The target is the 10 kDa chaperonin of Streptobacillus, a member of the GroES family of protein-folding helpers.

Target sequence: MKIKPLGNRILIEKVKVEKRTRTGLILTENIEAENNYAKVLEVSEDVVGKIKRDDTVLVDLSNAMEVRVDGSVKYILDIKDVYAVIGGSNE

The starting design is a helical minibinder of 79 residues: PSEEEEIRRLAEAFLDGTLTEEGRRRTRELLRRRAGRRRPSLAEKILRIAYNVFMDGDVPPEVARQFRRRAREFLREEQ

Co-folded model of the target and the binder:
Amino acid sequence: MKIKPLGNRILIEKVKVEKRTRTGLILTENIEAENNYAKVLEVSEDVVGKIKRDDTVLVDLSNAMEVRVDGSVKYILDIKDVYAVIGGSNE
Amino acid sequence: PSEEEEIRRLAEAFLDGTLTEEGRRRTRELLRRRAGRRRPSLAEKILRIAYNVFMDGDVPPEVARQFRRRAREFLREEQ
């Protein structure tokens, strides 16, 4: 099943917080930070700007809509809960 | 002052780069007591990210700058 977000929204999934990413952009020892990093899976056509598929983003999930798809948990999130964009792994 | 007002002051101190070590300890105490709250205020969301990601982590300065800039924009829009 394929989900395409609409409006000012993106589809994301949580990612593990690593001590060092392949790009070296994020380094943290706080395990609770896993709740604030996500990979962008899809971006609404209405979103203008800097958020692209495969980006890693710093987010707040407290208002996100949880969606279970293909046996995994994903989130639909308004871009007002996106606080930073960190480059994608496919640079 | 209420906990919500204190949370906003702590968040603003973090965004301004003036949060003290005492402020960091107070942040931890407040956020632990408020764990699991539904619909946190914008200031509390900002302070949670600051605590979870930046206060005990080694995060690139560019990420910190983006966060602070974006958080300030959101606070201005909320009024």
């Amino acid at each position: 099943m394929k989900i395409k977000p609409l409006g000012n929204r993106i589809l994301i999934e949580k990612v593990k917080v690593e001590k060092r990413t392949r790009t070296g952009l994020i380094l943290t020892e706080n395990i609770e930070a896993e709740n604030n990093y996500a990979k962008v899976l899809e971006v609404s056509e209405d979103v203008v700007g800097k958020i692209k598929r495969d980006d890693t983003v710093l987010v707040d999930l407290s208002n996100a809509m949880e969606v279970r798809v293909d046996g995994s948990v994903k989130y639909i999130l308004d871009i007002k809960d996106v606080y930073a964009v960190i480059g994608g792994s496919n640079e | 002052p209420s906990e919500e007002e204190e949370i906003r002051r702590l968040a603003e101190a973090f965004l301004d780069g003036t949060l003290t070590e005492e402020g960091r300890r107070r942040t931890r105490e407040l956020l632990r007591r408020r764990a699991g709250r539904r619909r946190p205020s914008l200031a509390e969301k900002i302070l949670r990210i600051a605590y979870n990601v930046f206060m005990d982590g080694d995060v690139p300065p560019e990420v910190a700058r983006q966060f602070r800039r974006r958080a300030r924009e959101f606070l201005r829009e909320e009024q």

The site centers on target strands that present L58, Y83, A84 and I86, a largely hydrophobic patch bordered by N36, Y37, D60, K80 and D81. The binder covers it with helix 3, which carries K45, I46, I49, V53 and F54, and helix 4, which carries V63, Q66, F67, R70, A71 and F74. Every structure and every effect on binding described here comes from computation, not experiment. Each round mutates the best design so far, called the reference, and is judged against it.

Round 1 changes F to Y at position 67, and the predicted association with the target is disfavored relative to the starting design. F67 on helix 4 rests against target L58 and Y83, whereas the tyrosine variant cannot be placed reliably. The only addition is a hydroxyl, which suggests that this hydrophobic spot lacks the room or the hydrogen-bond partner for one.

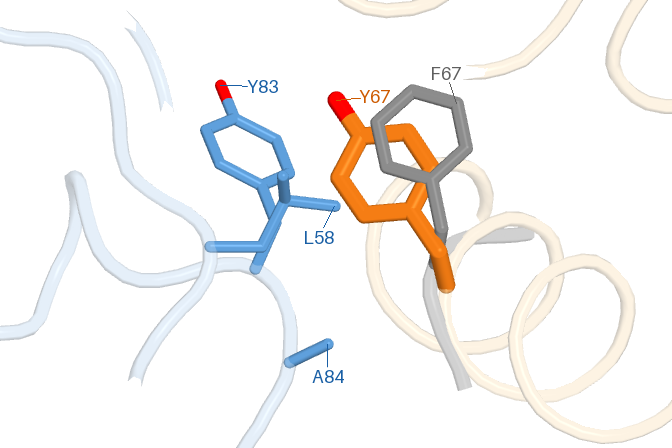
F to Y at position 67 is overlaid on the earlier pose near target L58, Y83 and A84, with the old side chain gray, the new one orange and target residues blue. Here and below, any dashes link polar atoms that lie close in one sampled model; the text follows the consensus of the predictions, so the two can differ.

In round 2, D to E at position 58 probably loses to the reference on predicted binding, though the result is uncertain. D58 lies in the binder loop between helices 3 and 4 and touches target L27. Glutamate keeps the charge and adds a methylene, but there is no dependable model to show what the extra length does. D58 stays.

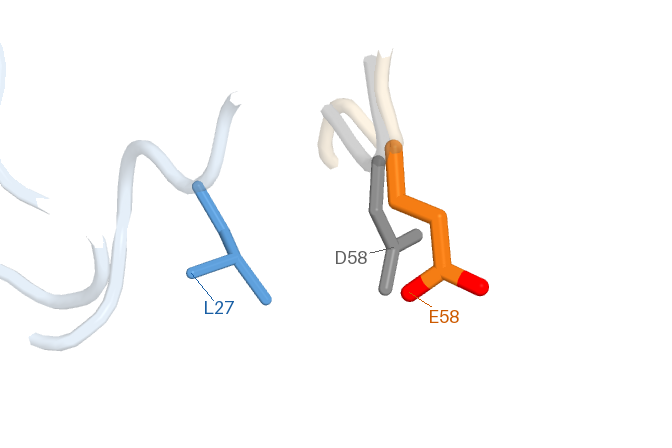
D to E at position 58 is overlaid on the earlier pose beside target L27.

The round 3 variant, D to A at position 56, shows improved modelled binding. At the end of helix 3, D56 has no stable target partner, and alanine only grazes target N30. So faint a contact explains little, and the gain may come from removing a charge near the interface or from alanine's preference for helices. A56 enters the reference.

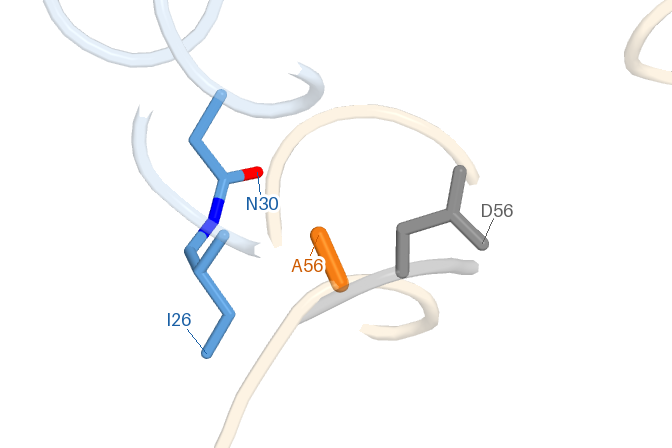
D to A at position 56 is shown with target I26 and N30.

For the round 4 binder, carrying P to L at position 40 and F to L at position 67, predicted association is strongly disfavored. In the reference, the loop residue P40 meets target S62, and F67 lies against target L58 and Y83. The variant has no reliable placement. A looser loop or the missing aromatic ring could be responsible, and neither mutation is kept.

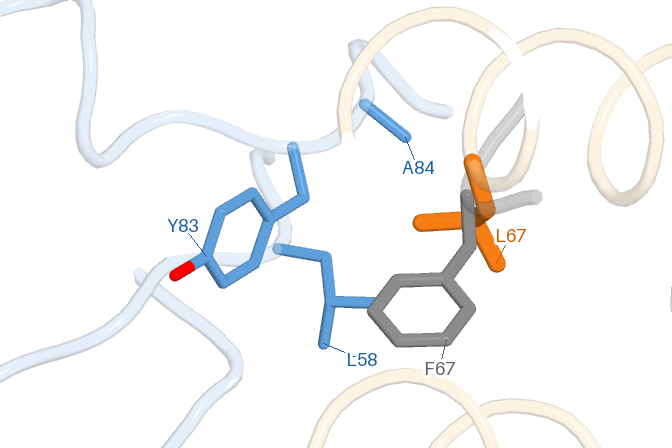
F to L at position 67 is shown with target L58, Y83 and A84.

Round 5 pairs K to R at position 45 with V to G at position 59, and the pair is predicted to beat the reference on binding. On helix 3, the reference's K45 lies against target D60 and forms a salt bridge with target D81, while arginine directs both packing and salt bridge to D60. In the binder loop, V59 has no lasting contact and glycine brushes target Y37. Binder I49 also gains contact with target D60, and binder N52 loses a hydrogen bond to target N36. Arginine's broad guanidinium suits a carboxylate and glycine may relax the loop, but their shares cannot be separated. Both are carried forward.

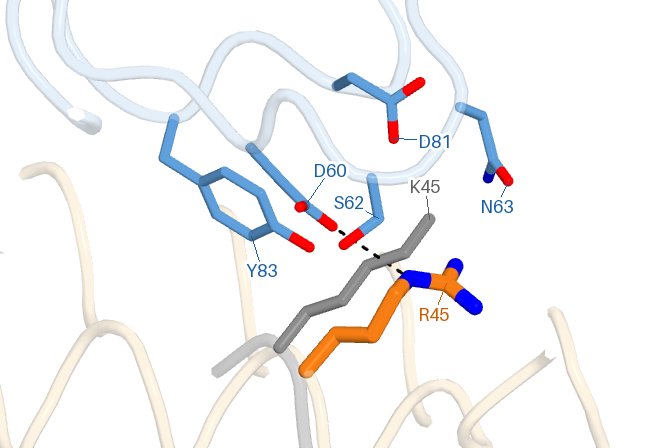
K to R at position 45 is shown with target D60, S62, N63, D81 and Y83.

In round 6, the variant with V to Y at position 53 shows greatly reduced predicted binding. V53 on helix 3 fits against target N36, Y37 and L58. Tyrosine keeps those neighbors and adds hydrogen bonds to target N36 and to the backbone of target E34 and N36, but the binder shifts. The large ring seems to displace the rest of the interface at a cost the new bonds do not repay, so V53 stays.

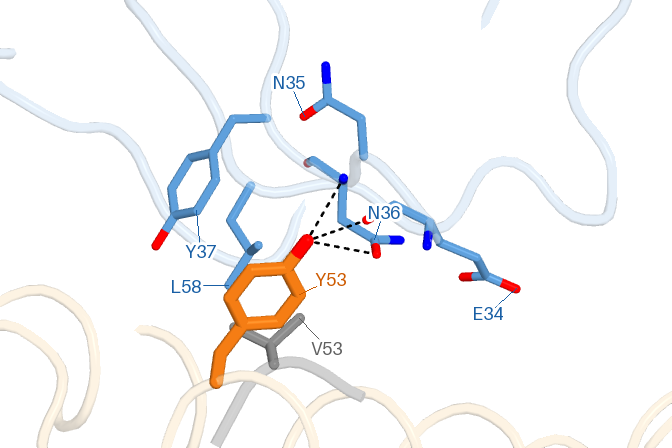
V to Y at position 53 is shown with target E34, N35, N36, Y37 and L58.

With D to L at position 58 and F to L at position 67 in round 7, modelled association is heavily disfavored. Binder D58 now only skims target R20 and I26, while F67 still sits on target L58 and Y83. No trustworthy pose emerges for the variant. Leucine at 67 is shared with round 4, which casts suspicion on the loss of the ring, although neither round isolates it.

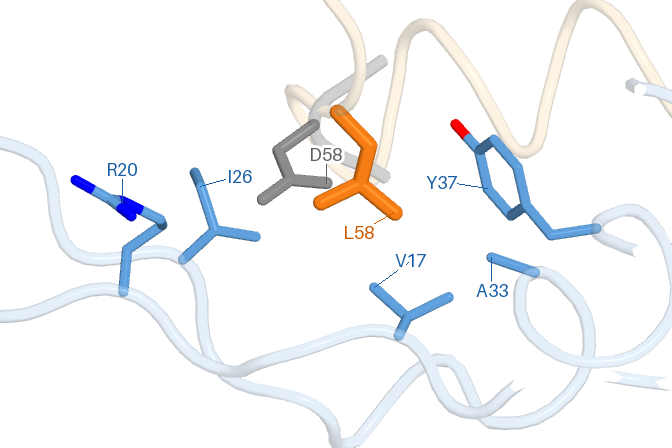
D to L at position 58 is overlaid on the earlier pose near target V17, R20, I26, A33 and Y37.

Round 8 combines R to D at position 45 with F to I at position 74, and is expected to lose badly on binding. The mutations remove the arginine that pairs with target D60 and the helix 4 ring that lies on target K80 and Y83. The variant's placement is uncertain. Repulsion between the new aspartate and target D60 is a plausible cause, though the branched isoleucine may contribute.

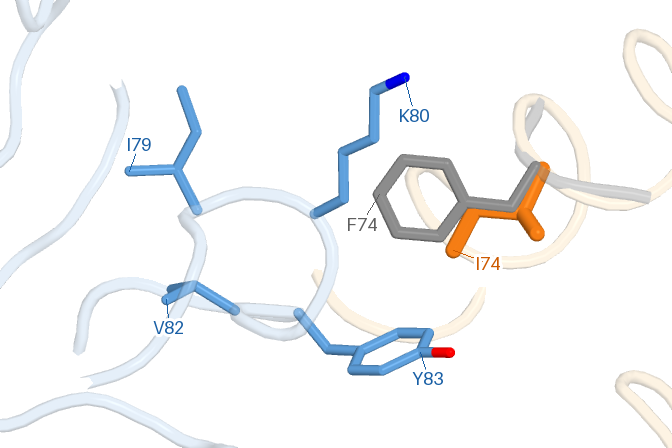
F to I at position 74 is overlaid on the earlier pose near target I79, K80, V82 and Y83.

The round 9 variant, A to T at position 56, shows reduced computed binding. Alanine's light touch on target N30 disappears, and threonine finds no steady partner. Like the original aspartate, threonine is polar and less suited to a helix than alanine, and either property may matter more than the lost contact. The reference keeps A56.

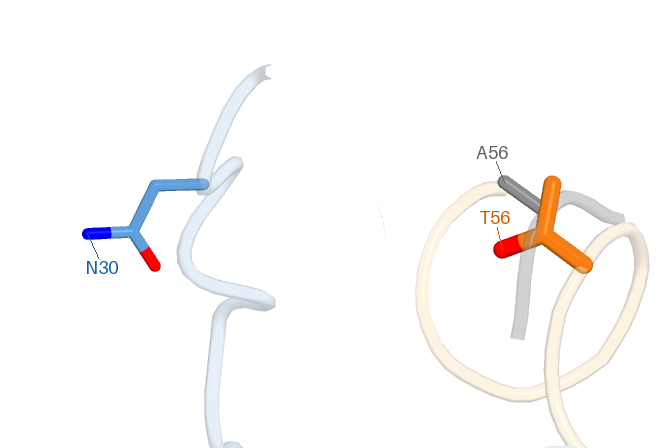
A to T at position 56 is shown with target N30.

For the binder carrying R to N at position 45 and F to M at position 54 in round 10, predicted association falls far below the reference. Asparagine is neutral and cannot replace the salt bridge to target D60, while methionine puts a flexible chain where a rigid ring meets target L58. Either could hurt, and the complex is too poorly defined to tell which.

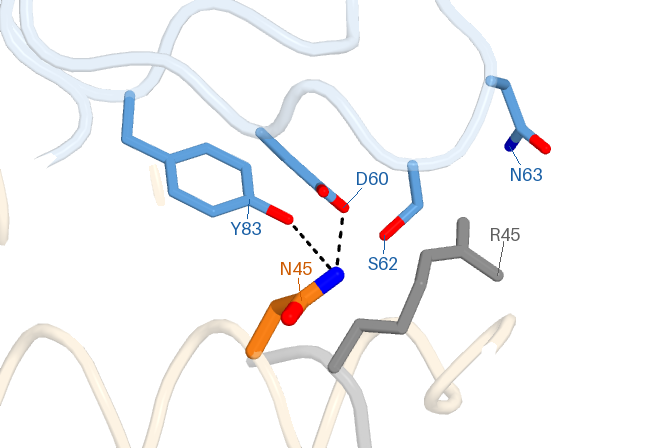
R to N at position 45 is shown with target D60, S62, N63 and Y83.

In round 11, F to I at position 54 loses by a wide margin on modelled binding. F54 reaches from helix 3 to target L58, whereas isoleucine holds no consistent contact. Binder L31 and Y51 pick up contacts with target I31, which do not make up the difference. Hydrophobicity alone appears insufficient here, and the reach or flat shape of the ring probably matters.

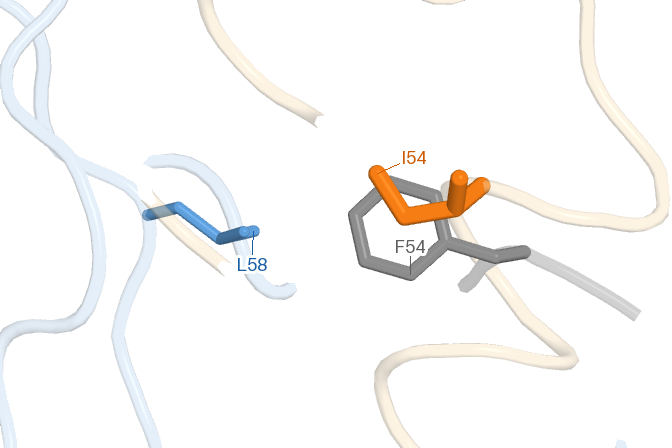
F to I at position 54 is shown with target L58.

The round 12 variant, with I to V at position 46 and A to D at position 56, shows weaker predicted binding. On helix 3, the smaller valine still meets target Y83, while aspartate gives up the slight contact with target N30. A salt bridge appears between binder E77 and target K80 without rescuing the design. Undoing round 3 could account for the loss, so the effect of valine remains open.

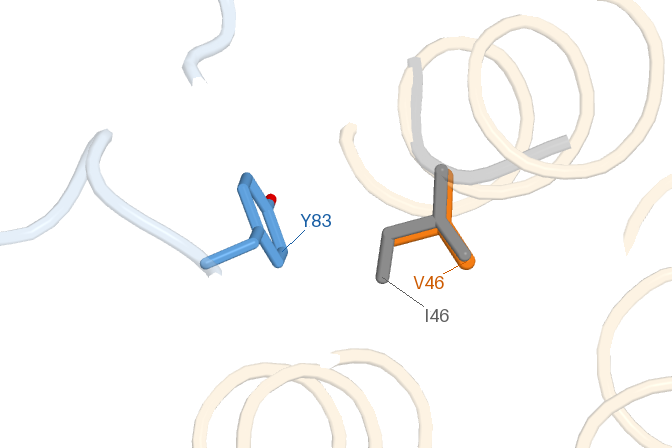
I to V at position 46 is shown with target Y83.

Round 13 changes A to L at position 71, and computed association is strongly disfavored. A71 on helix 4 lies directly against target Y83, which binder F67, R70 and F74 also surround. The leucine variant cannot be positioned with confidence. A likely reading is that the methyl group lets the helix approach closely and a larger side chain crowds the target's ring.

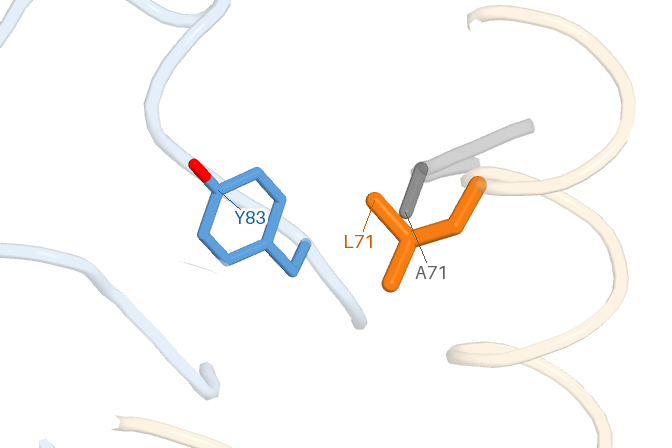
A to L at position 71 is shown with target Y83.

In round 14, A to L at position 71 together with F to L at position 74 is predicted to lose heavily to the reference. Both original residues contact target Y83, and F74 also reaches target K80. The variant yields no convincing arrangement. Trimming a neighbor can sometimes make room for a larger residue, but there is no sign of that compensation here.

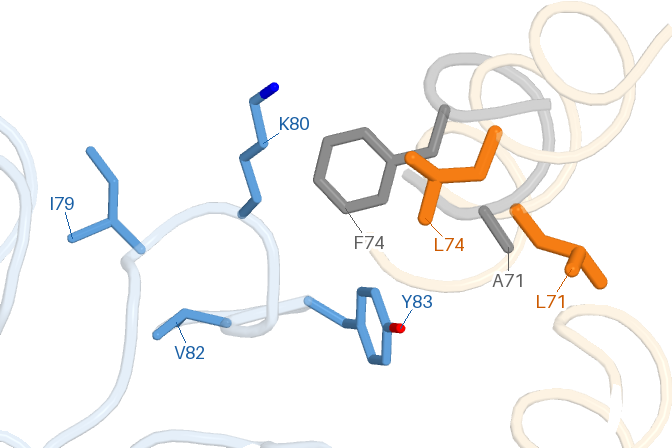
F to L at position 74 and A to L at position 71 are shown with target I79, K80, V82 and Y83.

The round 15 variant, G to V at position 59 with Q to R at position 66, shows sharply reduced modelled binding. In the reference, G59 lightly meets target Y37, and Q66 on helix 4 leans on target A84 while hydrogen bonding to the backbone of target V85. The new pose is unresolved. Arginine may fit that strand poorly, and valine may restrict the binder loop, so neither takes the blame alone.

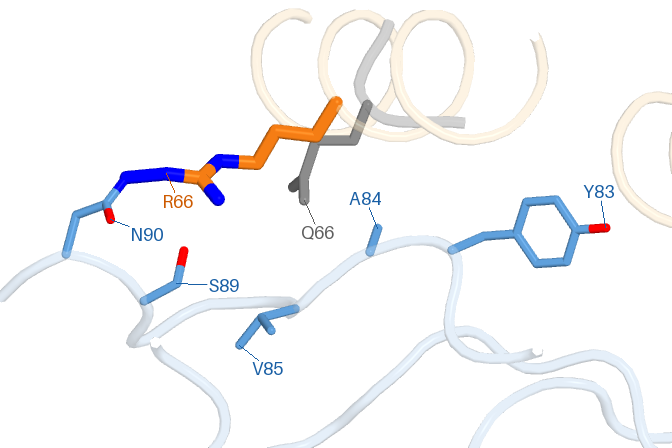
Q to R at position 66 is shown with target Y83, A84, V85, S89 and N90.

For the round 16 binder, carrying V to N at position 53, predicted association is disfavored. Asparagine touches target N36 and hydrogen bonds to it, and binder I49 also gains contact there, but valine's packing with target Y37 and L58 is gone. Taken with round 6, this suggests that a compact hydrophobic fit is worth more at this position than added hydrogen bonds.

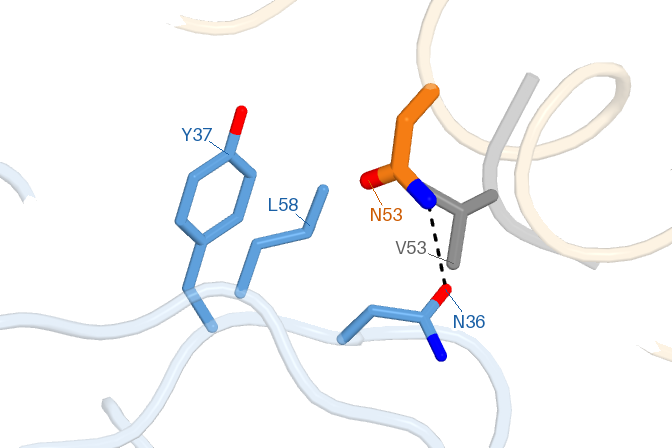
V to N at position 53 is shown with target N36, Y37 and L58.

Round 17 combines A to I at position 56 with F to N at position 74, and the pair wins on predicted binding. Isoleucine, like alanine, makes only glancing contact with target N30. At position 74, packing against target K80 and Y83 gives way to hydrogen bonds with the K80 backbone and with Y83, and binder E77 gains a salt bridge to K80. This edge of the site seems to suit a small polar amide, although neither mutation is tested alone and the same salt bridge appears in the weaker round 12 variant. Both mutations join the reference.

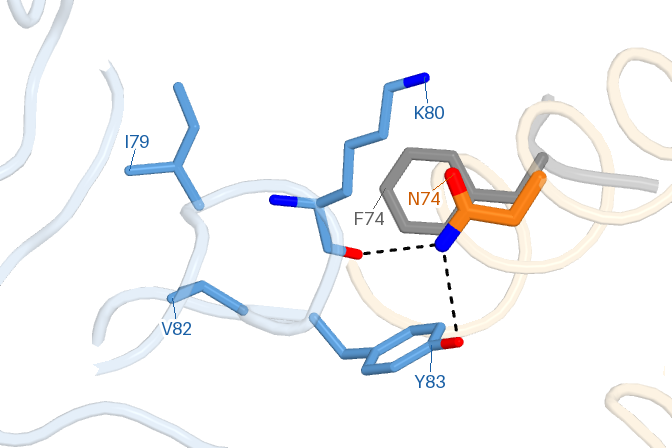
F to N at position 74 is shown with target I79, K80, V82 and Y83.

The round 18 variant, with N to E at position 52 and V to M at position 63, shows essentially unchanged computed binding. On helix 3, position 52 trades contact with target A33 for a hydrogen bond to target N36. On helix 4, methionine keeps valine's contact with target I86 and extends to target Y37, L58 and A84, while binder V53 loses touch with Y37. The gains and losses may cancel, and the reference stands.

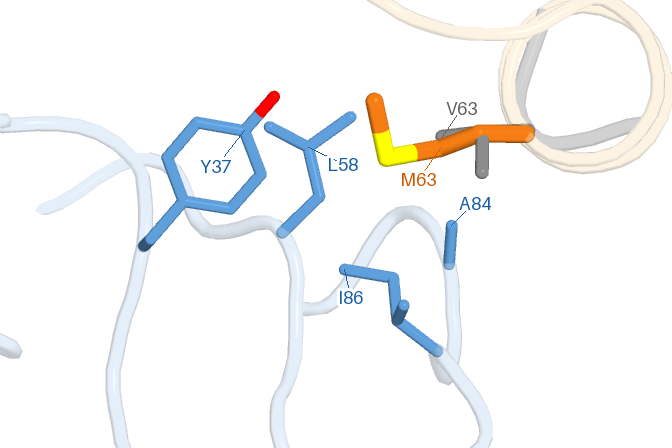
V to M at position 63 is shown with target Y37, L58, A84 and I86.

With I to R at position 49 and F to M at position 67 in round 19, predicted association is strongly disfavored. I49 on helix 3 spans target L58, D60 and Y83, and F67 meets the same leucine and tyrosine from helix 4. The variant has no credible placement. Although arginine might in principle pair with target D60, putting a charge over the hydrophobic patch while removing a ring probably disrupts the center of the interface.

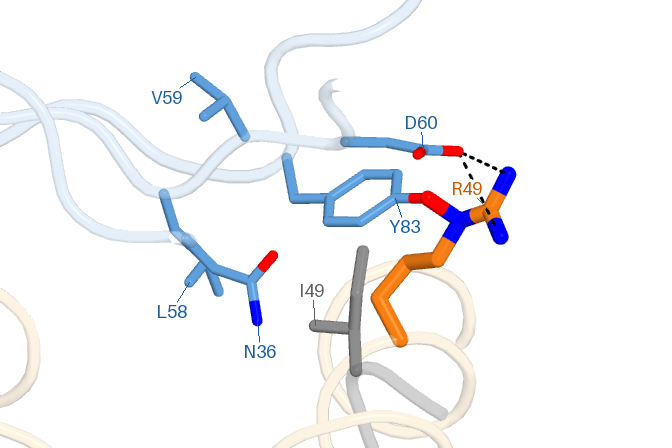
I to R at position 49 is shown with target N36, L58, V59, D60 and Y83.

The best design overall is the one from round 17, which is predicted to bind far better than the start. It carries K to R at position 45, D to I at position 56, V to G at position 59 and F to N at position 74.

Final sequence: PSEEEEIRRLAEAFLDGTLTEEGRRRTRELLRRRAGRRRPSLAERILRIAYNVFMIGDGPPEVARQFRRRARENLREEQ

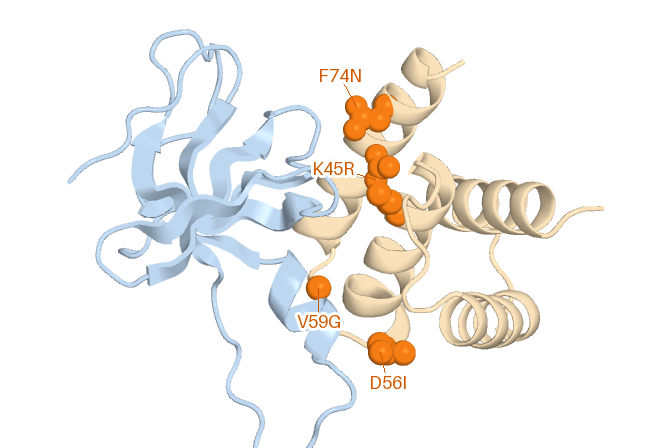
The whole final complex is shown with the target pale blue, the binder pale orange and the side chains that differ from the start as orange spheres.

The predictions favor a binder that covers target L58 and Y83 with closely fitted hydrophobic side chains: phenylalanine at 54 and 67, a compact valine at 53 and a small alanine at 71. Isoleucines at 46 and 49 complete that surface, though neither is varied alone.

Around this center, they favor polar groups with definite partners. Binder R45 pairs with target D60, and binder E77 with target K80. Binder Q66, R70 and N74 hydrogen bond to the target backbone between I79 and V85, with N74 also bonding to target Y83. At the margin, the preference is for a nonpolar residue at 56 and glycine at 59. Support for R45, I56, G59 and N74 comes from paired mutations, and support for R70 and E77 from modelled contacts alone.

The predictions argue against enlarging binder positions 53 or 71, replacing either central phenylalanine, and placing aspartate or threonine at 56. Less directly, they argue against losing the positive charge at 45 or introducing arginine at 49 or 66. An added hydrogen bond is not expected to help when it costs the close packing around target L58 and Y83.